Substitutions in a nanobody modelled against a colicin D C-terminal domain-containing protein

The target is a colicin D C-terminal domain-containing protein from Duganella.

Target sequence: MNTGYRWMHFRMKRLQHTFRHARNFGVLGTSNKNTLAAFRRALLAHIASPHTTVLEGYYRNRPVTHFIDLRSGLNVMRGADGYYLSGWRLNERQFGCLLNSGRVGGAKS

Starting nanobody, numbered sequentially along the chain: QVQLQESGGGLVQPGGSLRLSCAASGSISGLDFTGWYRQPPGKQREWVATITRDGYLQYADSVKGRFAISRDNAKNTVYLQMNDLKPEDTAVYYCNALPGGRLSWGQGTQVTVSS

This is the structural model for those sequences.
């Protein structure tokens, strides 16, 4: 398998903002230099894993690549520019929507 | 690309059973997942069940214990066994699959549960 496209870049502000999801990826504790580095490593390991399914879709209105673990519902999203956007463990509704249409979130309803 | 064709829908009384089939135009053993969805009258399409490449099974809470997804790789077919059917299971049932990062869908088969 070519793992070249199983890579992403990070913006520190985005990583810090989404640290609220870090426990979903096994990273505990408060946000600091060490836990942010651990979170980045966990996100990279997730998208590199052969157990992670790649699905093209959208986050809200933005085209993204989803990296979804179909067993756990753990999902990581990479924007079209190759940068990490967010990730968390999907609930049943979100998981169903993802596999239905490639979408997580959407227009307000 | 894989083409998908559902069959096995019909009219059934409450408490009855149906088995839906989803025939694929090619091998299903390499697909990341195959799944079933349903669209009740006037409602959005909703997830029912998924079987992964490794054979892991997942179900929506509303169908757990009543529905069973399975597959036969030799026949390139995925099944949905539906037992103890209720009027709220009335819907068009669709299968989908993920060949190469983009979803493929069947055309749907109607299931009507009516007394």
């Amino acid at each position: 398998m070519n793992t070249g496209y199983r890579w992403m870049h990070f913006r520190m502000k985005r990583l810090q903002h989404t640290f609220r999801h870090a426990r979903n990826f096994g990273v505990l504790g408060t946000s600091n230099k060490n836990t942010l580095a651990a979170f980045r490593r966990a996100l990279l390991a997730h998208i590199a894993s052969p157990h992670t399914t790649v699905l093209e879709g959208y986050y809200r209105n933005r085209p993204v690549t989803h990296f979804i673990d179909l067993r756990s519902g753990l999902n990581v999203m990479r924007g079209a520019d190759g940068y990490y956007l967010s990730g968390w463990r999907l609930n049943e509704r979100q998981f169903g929507c993802l596999l239905n249409s490639g979408r997580v979130g959407g227009a307000k309803s | 690309q894989v083409q998908l064709q559902e069959s096995g829908g019909g009219l059934v009384q409450p408490g009855g059973s149906l088995r839906l089939s989803c025939a694929a135009s090619g091998s299903i053993s390499g697909l990341d997942f195959t799944g079933w969805y349903r669209q009740p009258p006037g409602k959005q399409r909703e997830w029912v069940a998924t079987i992964t490449r490794d054979g892991y099974l997942q179900y929506a809470d509303s169908v757990k214990g009543r529905f069973a997804i399975s597959r036969d790789n030799a026949k390139n077919t995925v099944y949905l066994q539906m037992n103890d059917l209720k009027p709220e299971d009335t819907a068009v049932y669709y299968c989908n699959a993920l060949p190469g990062g983009r979803l493929s869908w069947g055309q749907g088969t109607q299931v009507t549960v009516s007394s």

Every structure and every effect described here is a computed prediction, with no laboratory measurement behind it.

Trial 1 makes three substitutions in the nanobody: D32L, T50Y and Q58F. In CDR1, D32 rests against target T53. In CDR2, T50 grazes target F95 and L99, while Q58 lies on F95 and hydrogen-bonds to the backbone of target L70. Predicted affinity decreases sharply, and the starting design remains the baseline. The variant cannot be placed reliably. Phenylalanine cannot make the glutamine's hydrogen bond, and two added rings may crowd the surface, but the three effects cannot be separated.

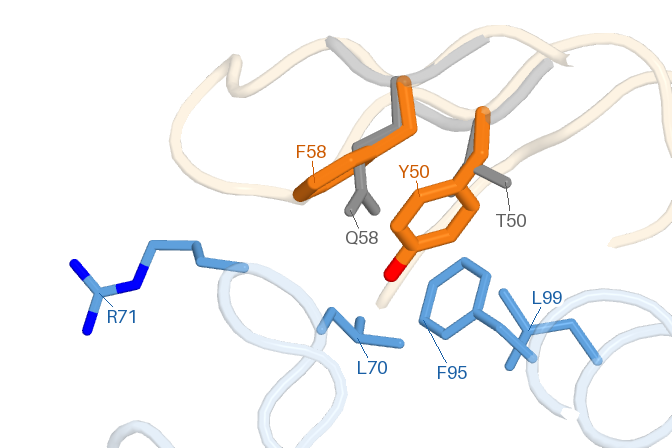
Q58F and T50Y overlaid on the earlier pose near target L70, R71, F95 and L99, with old side chains gray, new ones orange and target residues blue. The close-ups each come from a single predicted structure, whose polar contacts are dashed; some don't hold up in repeat predictions, and the text doesn't count them.

Trial 2 tests L98N in CDR3, where the leucine lies against target L55. Predicted affinity is lower, so the leucine stays. No dependable pose emerges, probably because a polar amide is a poor partner for the hydrocarbon side chain of L55.

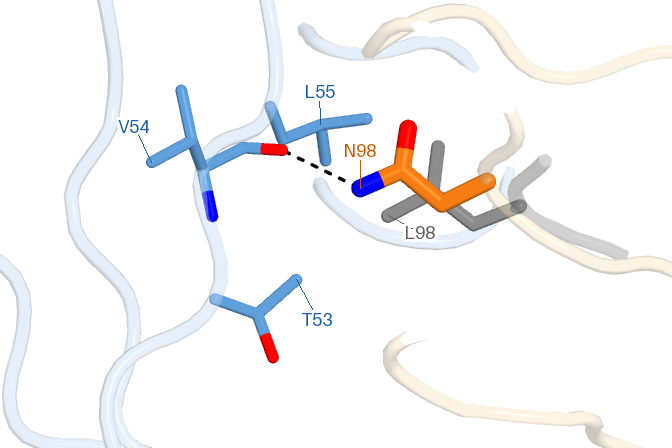
L98N beside target T53, V54 and L55.

Trial 3 pairs Y56F in CDR2 with P99S in CDR3. The tyrosine leans on target R71, and the proline has no lasting contact with the target. The pair comes out ahead in the prediction and becomes the baseline. F56 still leans on R71, so this contact does not need the hydroxyl, and S99 makes no consistent contact either. The contacts do not explain the gain or show which substitution supplies it.

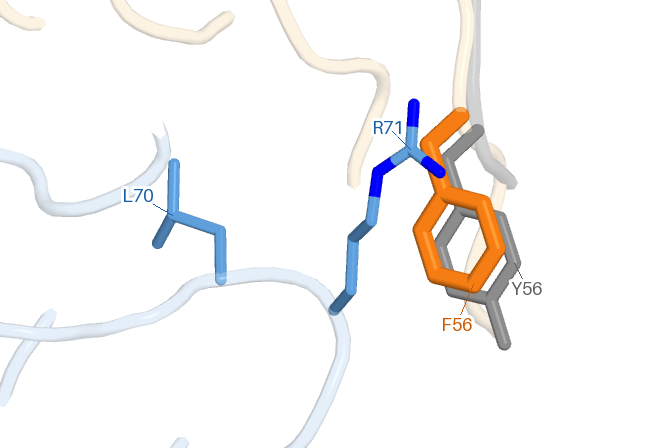
Y56F beside target L70 and R71.

Trial 4 combines F33W in CDR1 with G101L and L103A in CDR3. F33 sits on target L70 and L99, G101 brushes the target strand from V54 to E56, and L103 touches target L55 and S101. Predicted affinity is much lower, and none is kept. With no reliable pose, the cause is uncertain: tryptophan may be too large for its site, or alanine too short to replace the leucine's packing.

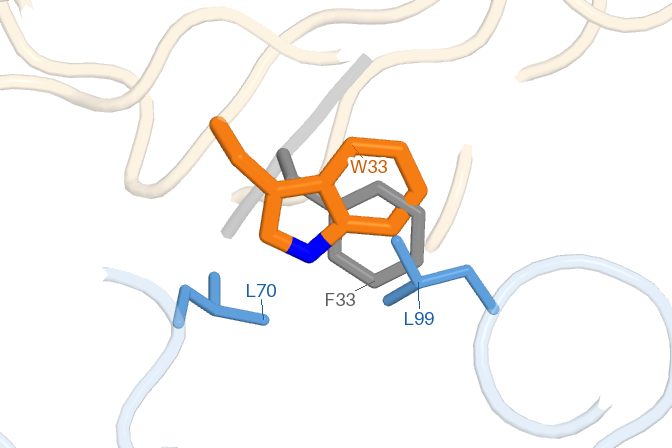
F33W beside target L70 and L99.

Trial 5 introduces L31I, F56Y and S99A. Of the original residues, only F56 has a steady partner, target R71. Predicted affinity is essentially unchanged, and the baseline stands. The restored tyrosine keeps the R71 contact, while I31 and A99 form no stable ones. Either ring seems acceptable at position 56, although the accompanying substitutions could mask a difference.

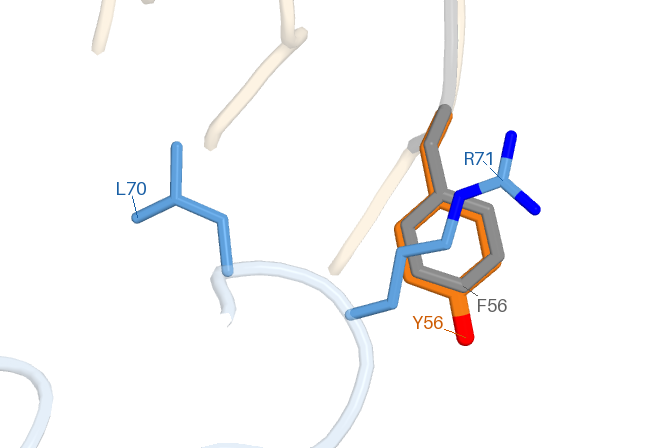
F56Y beside target L70 and R71.

Trial 6 makes F56I, L98I and L103D. F56 lies along target R71, both leucines meet target L55, and L103 also reaches target S101. The variant comes out far behind in the prediction and is dropped. Its position on the target is unresolved. A carboxylate next to L55 is a plausible cause, since burying a charge is costly, but either isoleucine could also fit badly.

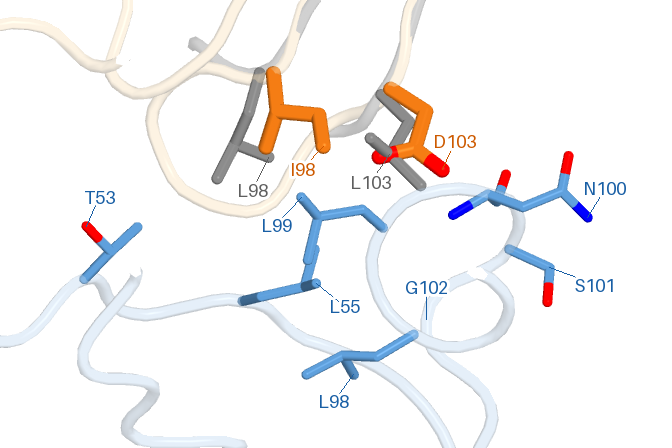
L103D and L98I overlaid on the earlier pose near target T53, L55 and L98 through G102.

Trial 7 tests Q58K alone. In the baseline, this CDR2 glutamine hydrogen-bonds to the backbone of target L70 and R71 and presses against R71 and F95. Predicted affinity increases, and K58 is carried forward. The lysine retains the bond to the R71 backbone and the contact with F95. Its hydrocarbon stem may suit the aromatic ring while its amine serves a backbone carbonyl, but it gains no partner that would clearly explain the improvement.

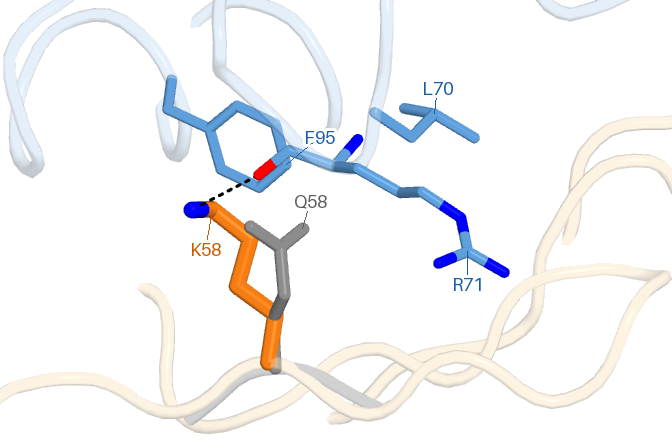
Q58K beside target L70, R71 and F95.

Trial 8 combines F33G, F56L and L103R. F33 covers target L70 and L99, F56 touches target R71, and L103 contacts target L55, L99 and S101. There is a large decrease in predicted affinity, and the baseline is retained. G33 only skims L70, whereas L56 maintains the R71 contact. R103 hydrogen-bonds to the L99 backbone and still touches L99 and S101, but leaves L55. Elsewhere, binder Y37 and K58 lose hydrogen bonds to the backbone of target G96 and R71, respectively. Reduced hydrophobic packing at positions 33 and 103 probably outweighs the new bond.

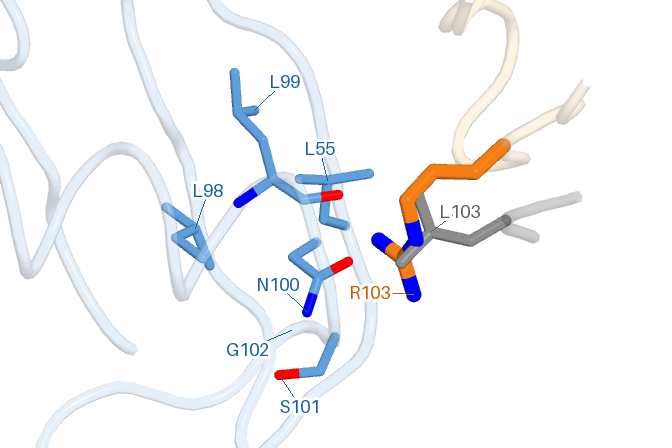
L103R beside target L55 and L98 through G102.

Trial 9 introduces F33K together with D54V and Y59R in CDR2. F33 rests on target L70 and L99, D54 forms a salt bridge with target R71, and Y59 has only glancing contact with target E92. Predicted affinity decreases steeply, and all three are discarded. The prediction yields no trustworthy pose. Valine cannot form the salt bridge and lysine would put a charge against two leucines, so either could be responsible.

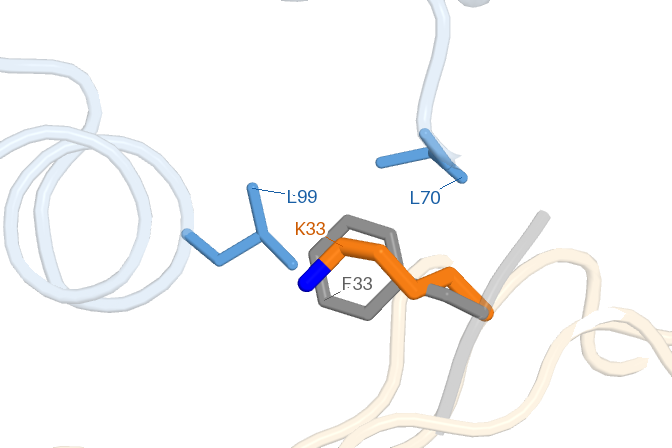
F33K overlaid on the earlier pose near target L70 and L99.

Trial 10 makes I28T and L31I in CDR1 and L57I in CDR2, all at positions without steady target contact. Predicted affinity is higher, and this variant becomes the baseline. The new residues also lack such contact, but other interactions shift. In the binder framework, Y37 trades its hydrogen bonds to the backbone of target G96 and N100 for one to the L99 backbone and stops touching G96, while R45 gains a hydrogen bond to N100. Binder F56 now reaches target L70 too. The benefit is presumably indirect, perhaps through loop shape, and cannot be assigned to one substitution.

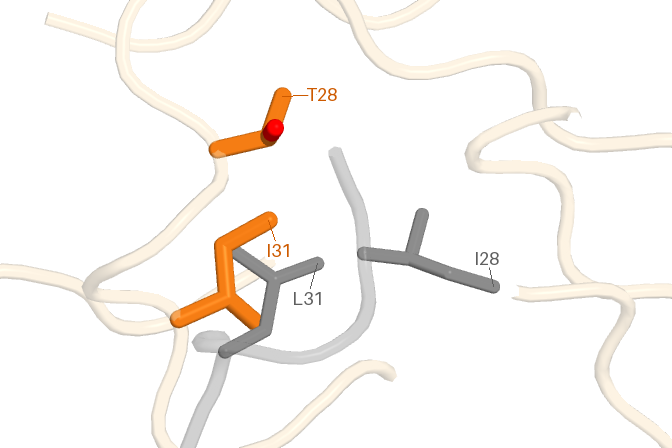
L31I and I28T, with no target residue close enough to be drawn.

Trial 11 combines D54K, F56Y and L103F. D54 pairs with target R71, F56 lies on target L70 and R71, and L103 touches target S101. The variant comes out behind in the prediction and is not kept. K54 gives up the salt bridge for a hydrogen bond to target H51, Y56 loses L70, and binder R45 loses its bond to target N100. F103 spreads across target L55 and L99 through G102, and binder Y37 regains its earlier backbone bonds. These additions evidently do not compensate, and reversing the charge next to R71 is a likely contributor to the loss.

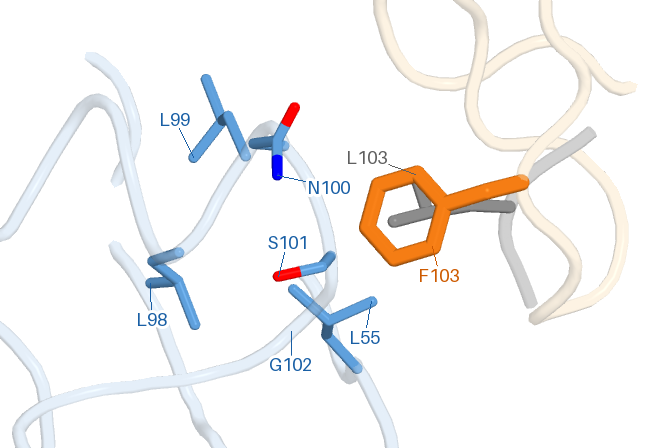
L103F beside target L55 and L98 through G102.

Trial 12 tests G101R in CDR3, where the glycine forms a main-chain hydrogen bond with the backbone of target E56. Predicted affinity holds level, so the baseline keeps glycine. The arginine preserves that bond and adds contact with target V54 and E56, without forming a salt bridge. The useful interaction here appears to belong to the backbone.

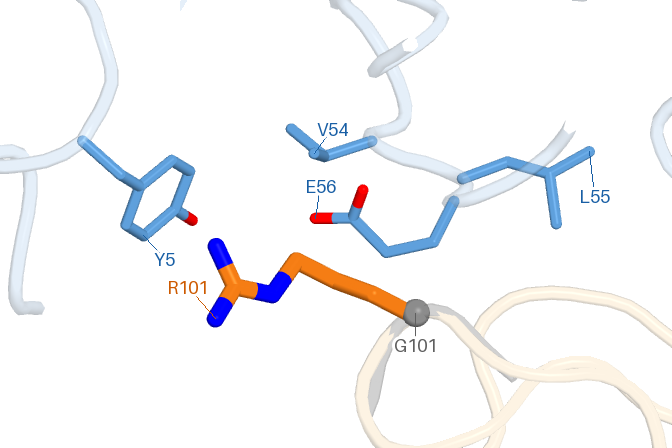
G101R beside target Y5, V54, L55 and E56.

Trial 13 tests F56L, replacing the ring that lies on target L70 and R71. Predicted affinity is about the same, and F56 stays. Leucine touches both residues, and binder K58 picks up a hydrogen bond to the L70 backbone. A nonpolar side chain seems sufficient without being aromatic, which points to F33G or L103R as the likelier cause in trial 8.

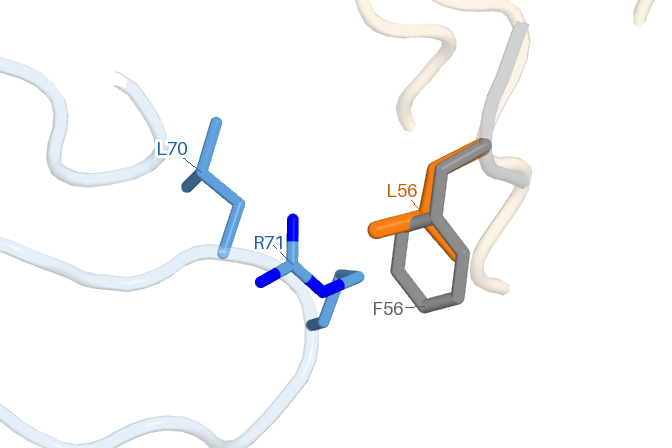
F56L beside target L70 and R71.

Trial 14 makes G101F, at the glycine bonded to the backbone of target E56. There is no appreciable change in predicted affinity, and the baseline is unaltered. The bond persists, and the ring settles against target Y5, V54 and E56. As with arginine, extra contact brings no evident benefit, suggesting a tolerant position at the edge of the interface.

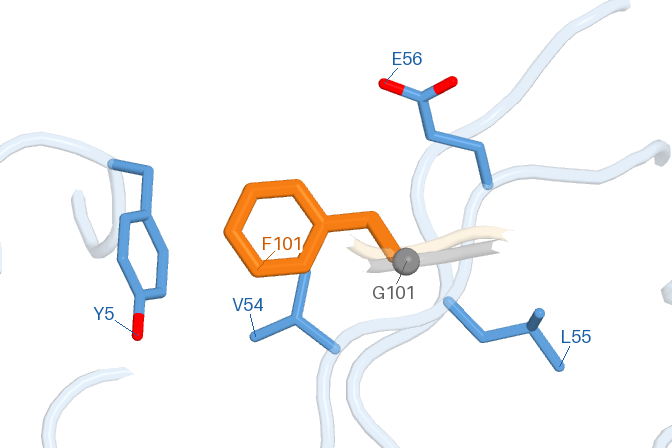
G101F beside target Y5, V54, L55 and E56.

Trial 15 pairs F33M with T50Y. F33 contacts target L70 and L99, and T50 contacts L99. The pair comes out even with the baseline in the prediction and is not adopted. M33 holds only L70, while Y50 lies on target F95 and L99 and hydrogen-bonds to the L70 backbone. Binder W47 loses target F95 and G96, binder F56 loses L70, and binder L98 gains target T53. The tyrosine may largely replace packing that its neighbors supplied. It can be accommodated in this setting, so it need not be the cause of the decrease in trial 1.

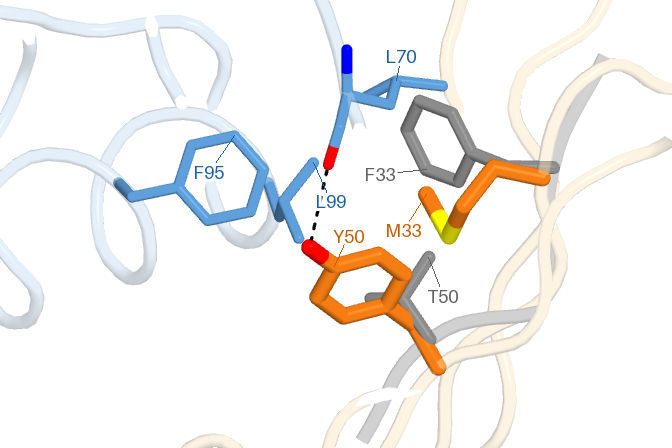
F33M and T50Y beside target L70, F95 and L99.

Trial 16 tests F56E, at the phenylalanine resting on target L70 and R71. Predicted affinity decreases, and F56 is retained. The glutamate touches R71 without forming a salt bridge and loses L70. Since leucine is tolerated here, the position probably benefits more from nonpolar surface than from a charge opposite to the arginine's.

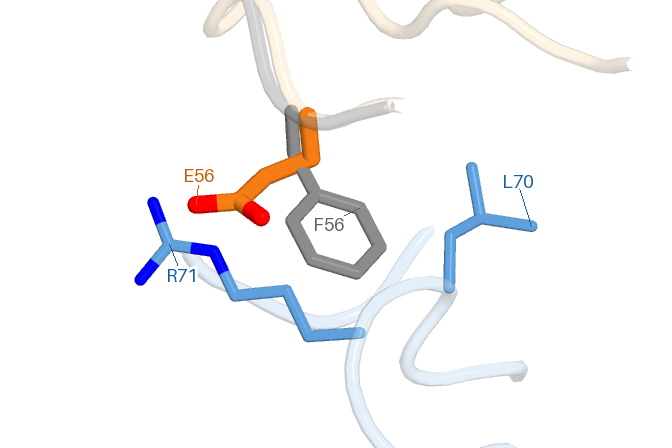
F56E beside target L70 and R71.

The best design overall is the baseline from trial 10, which carries I28T, L31I, Y56F, L57I, Q58K and P99S. Its predicted affinity is much higher than that of the starting nanobody, and its interface is modelled with confidence.

Final sequence: QVQLQESGGGLVQPGGSLRLSCAASGSTSGIDFTGWYRQPPGKQREWVATITRDGFIKYADSVKGRFAISRDNAKNTVYLQMNDLKPEDTAVYYCNALSGGRLSWGQGTQVTVSS

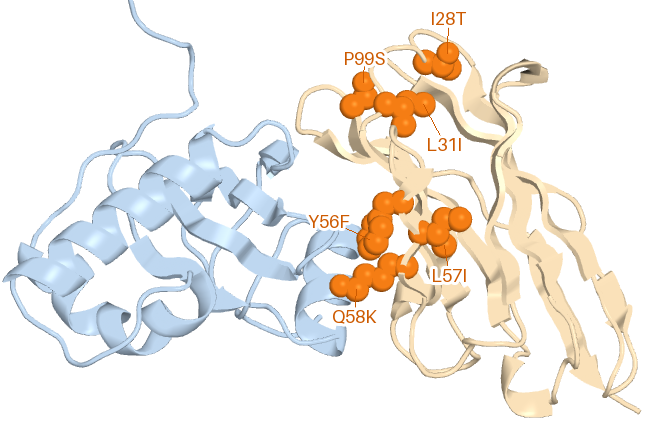
The final complex, with the target pale blue, the binder pale orange and side chains that differ from the start as orange spheres.

The predictions favor nonpolar cover for target L55, L70, F95 and L99. Single substitutions support leucine over asparagine at binder position 98, phenylalanine or leucine over glutamate at 56, and lysine over glutamine at 58, against F95. Combined substitutions suggest, less firmly, keeping a sizeable hydrophobic residue at 33, leucine at 103, and aspartate at 54 to pair with target R71. Charged residues at 33 or 103, and drastic shortening of either, appear only in variants with much lower predicted affinity.

In the modelled complex, the target helix from E92 to N100 is held by binder Y37, R45, W47, D61 and W105 from the framework and N96 from CDR3, none of which is varied here. Binder position 101 contributes a backbone bond to target E56 and accepts glycine, arginine or phenylalanine. Added bulk and extra contacts do not by themselves raise predicted affinity, whereas a set of modest substitutions outside the contact surface can.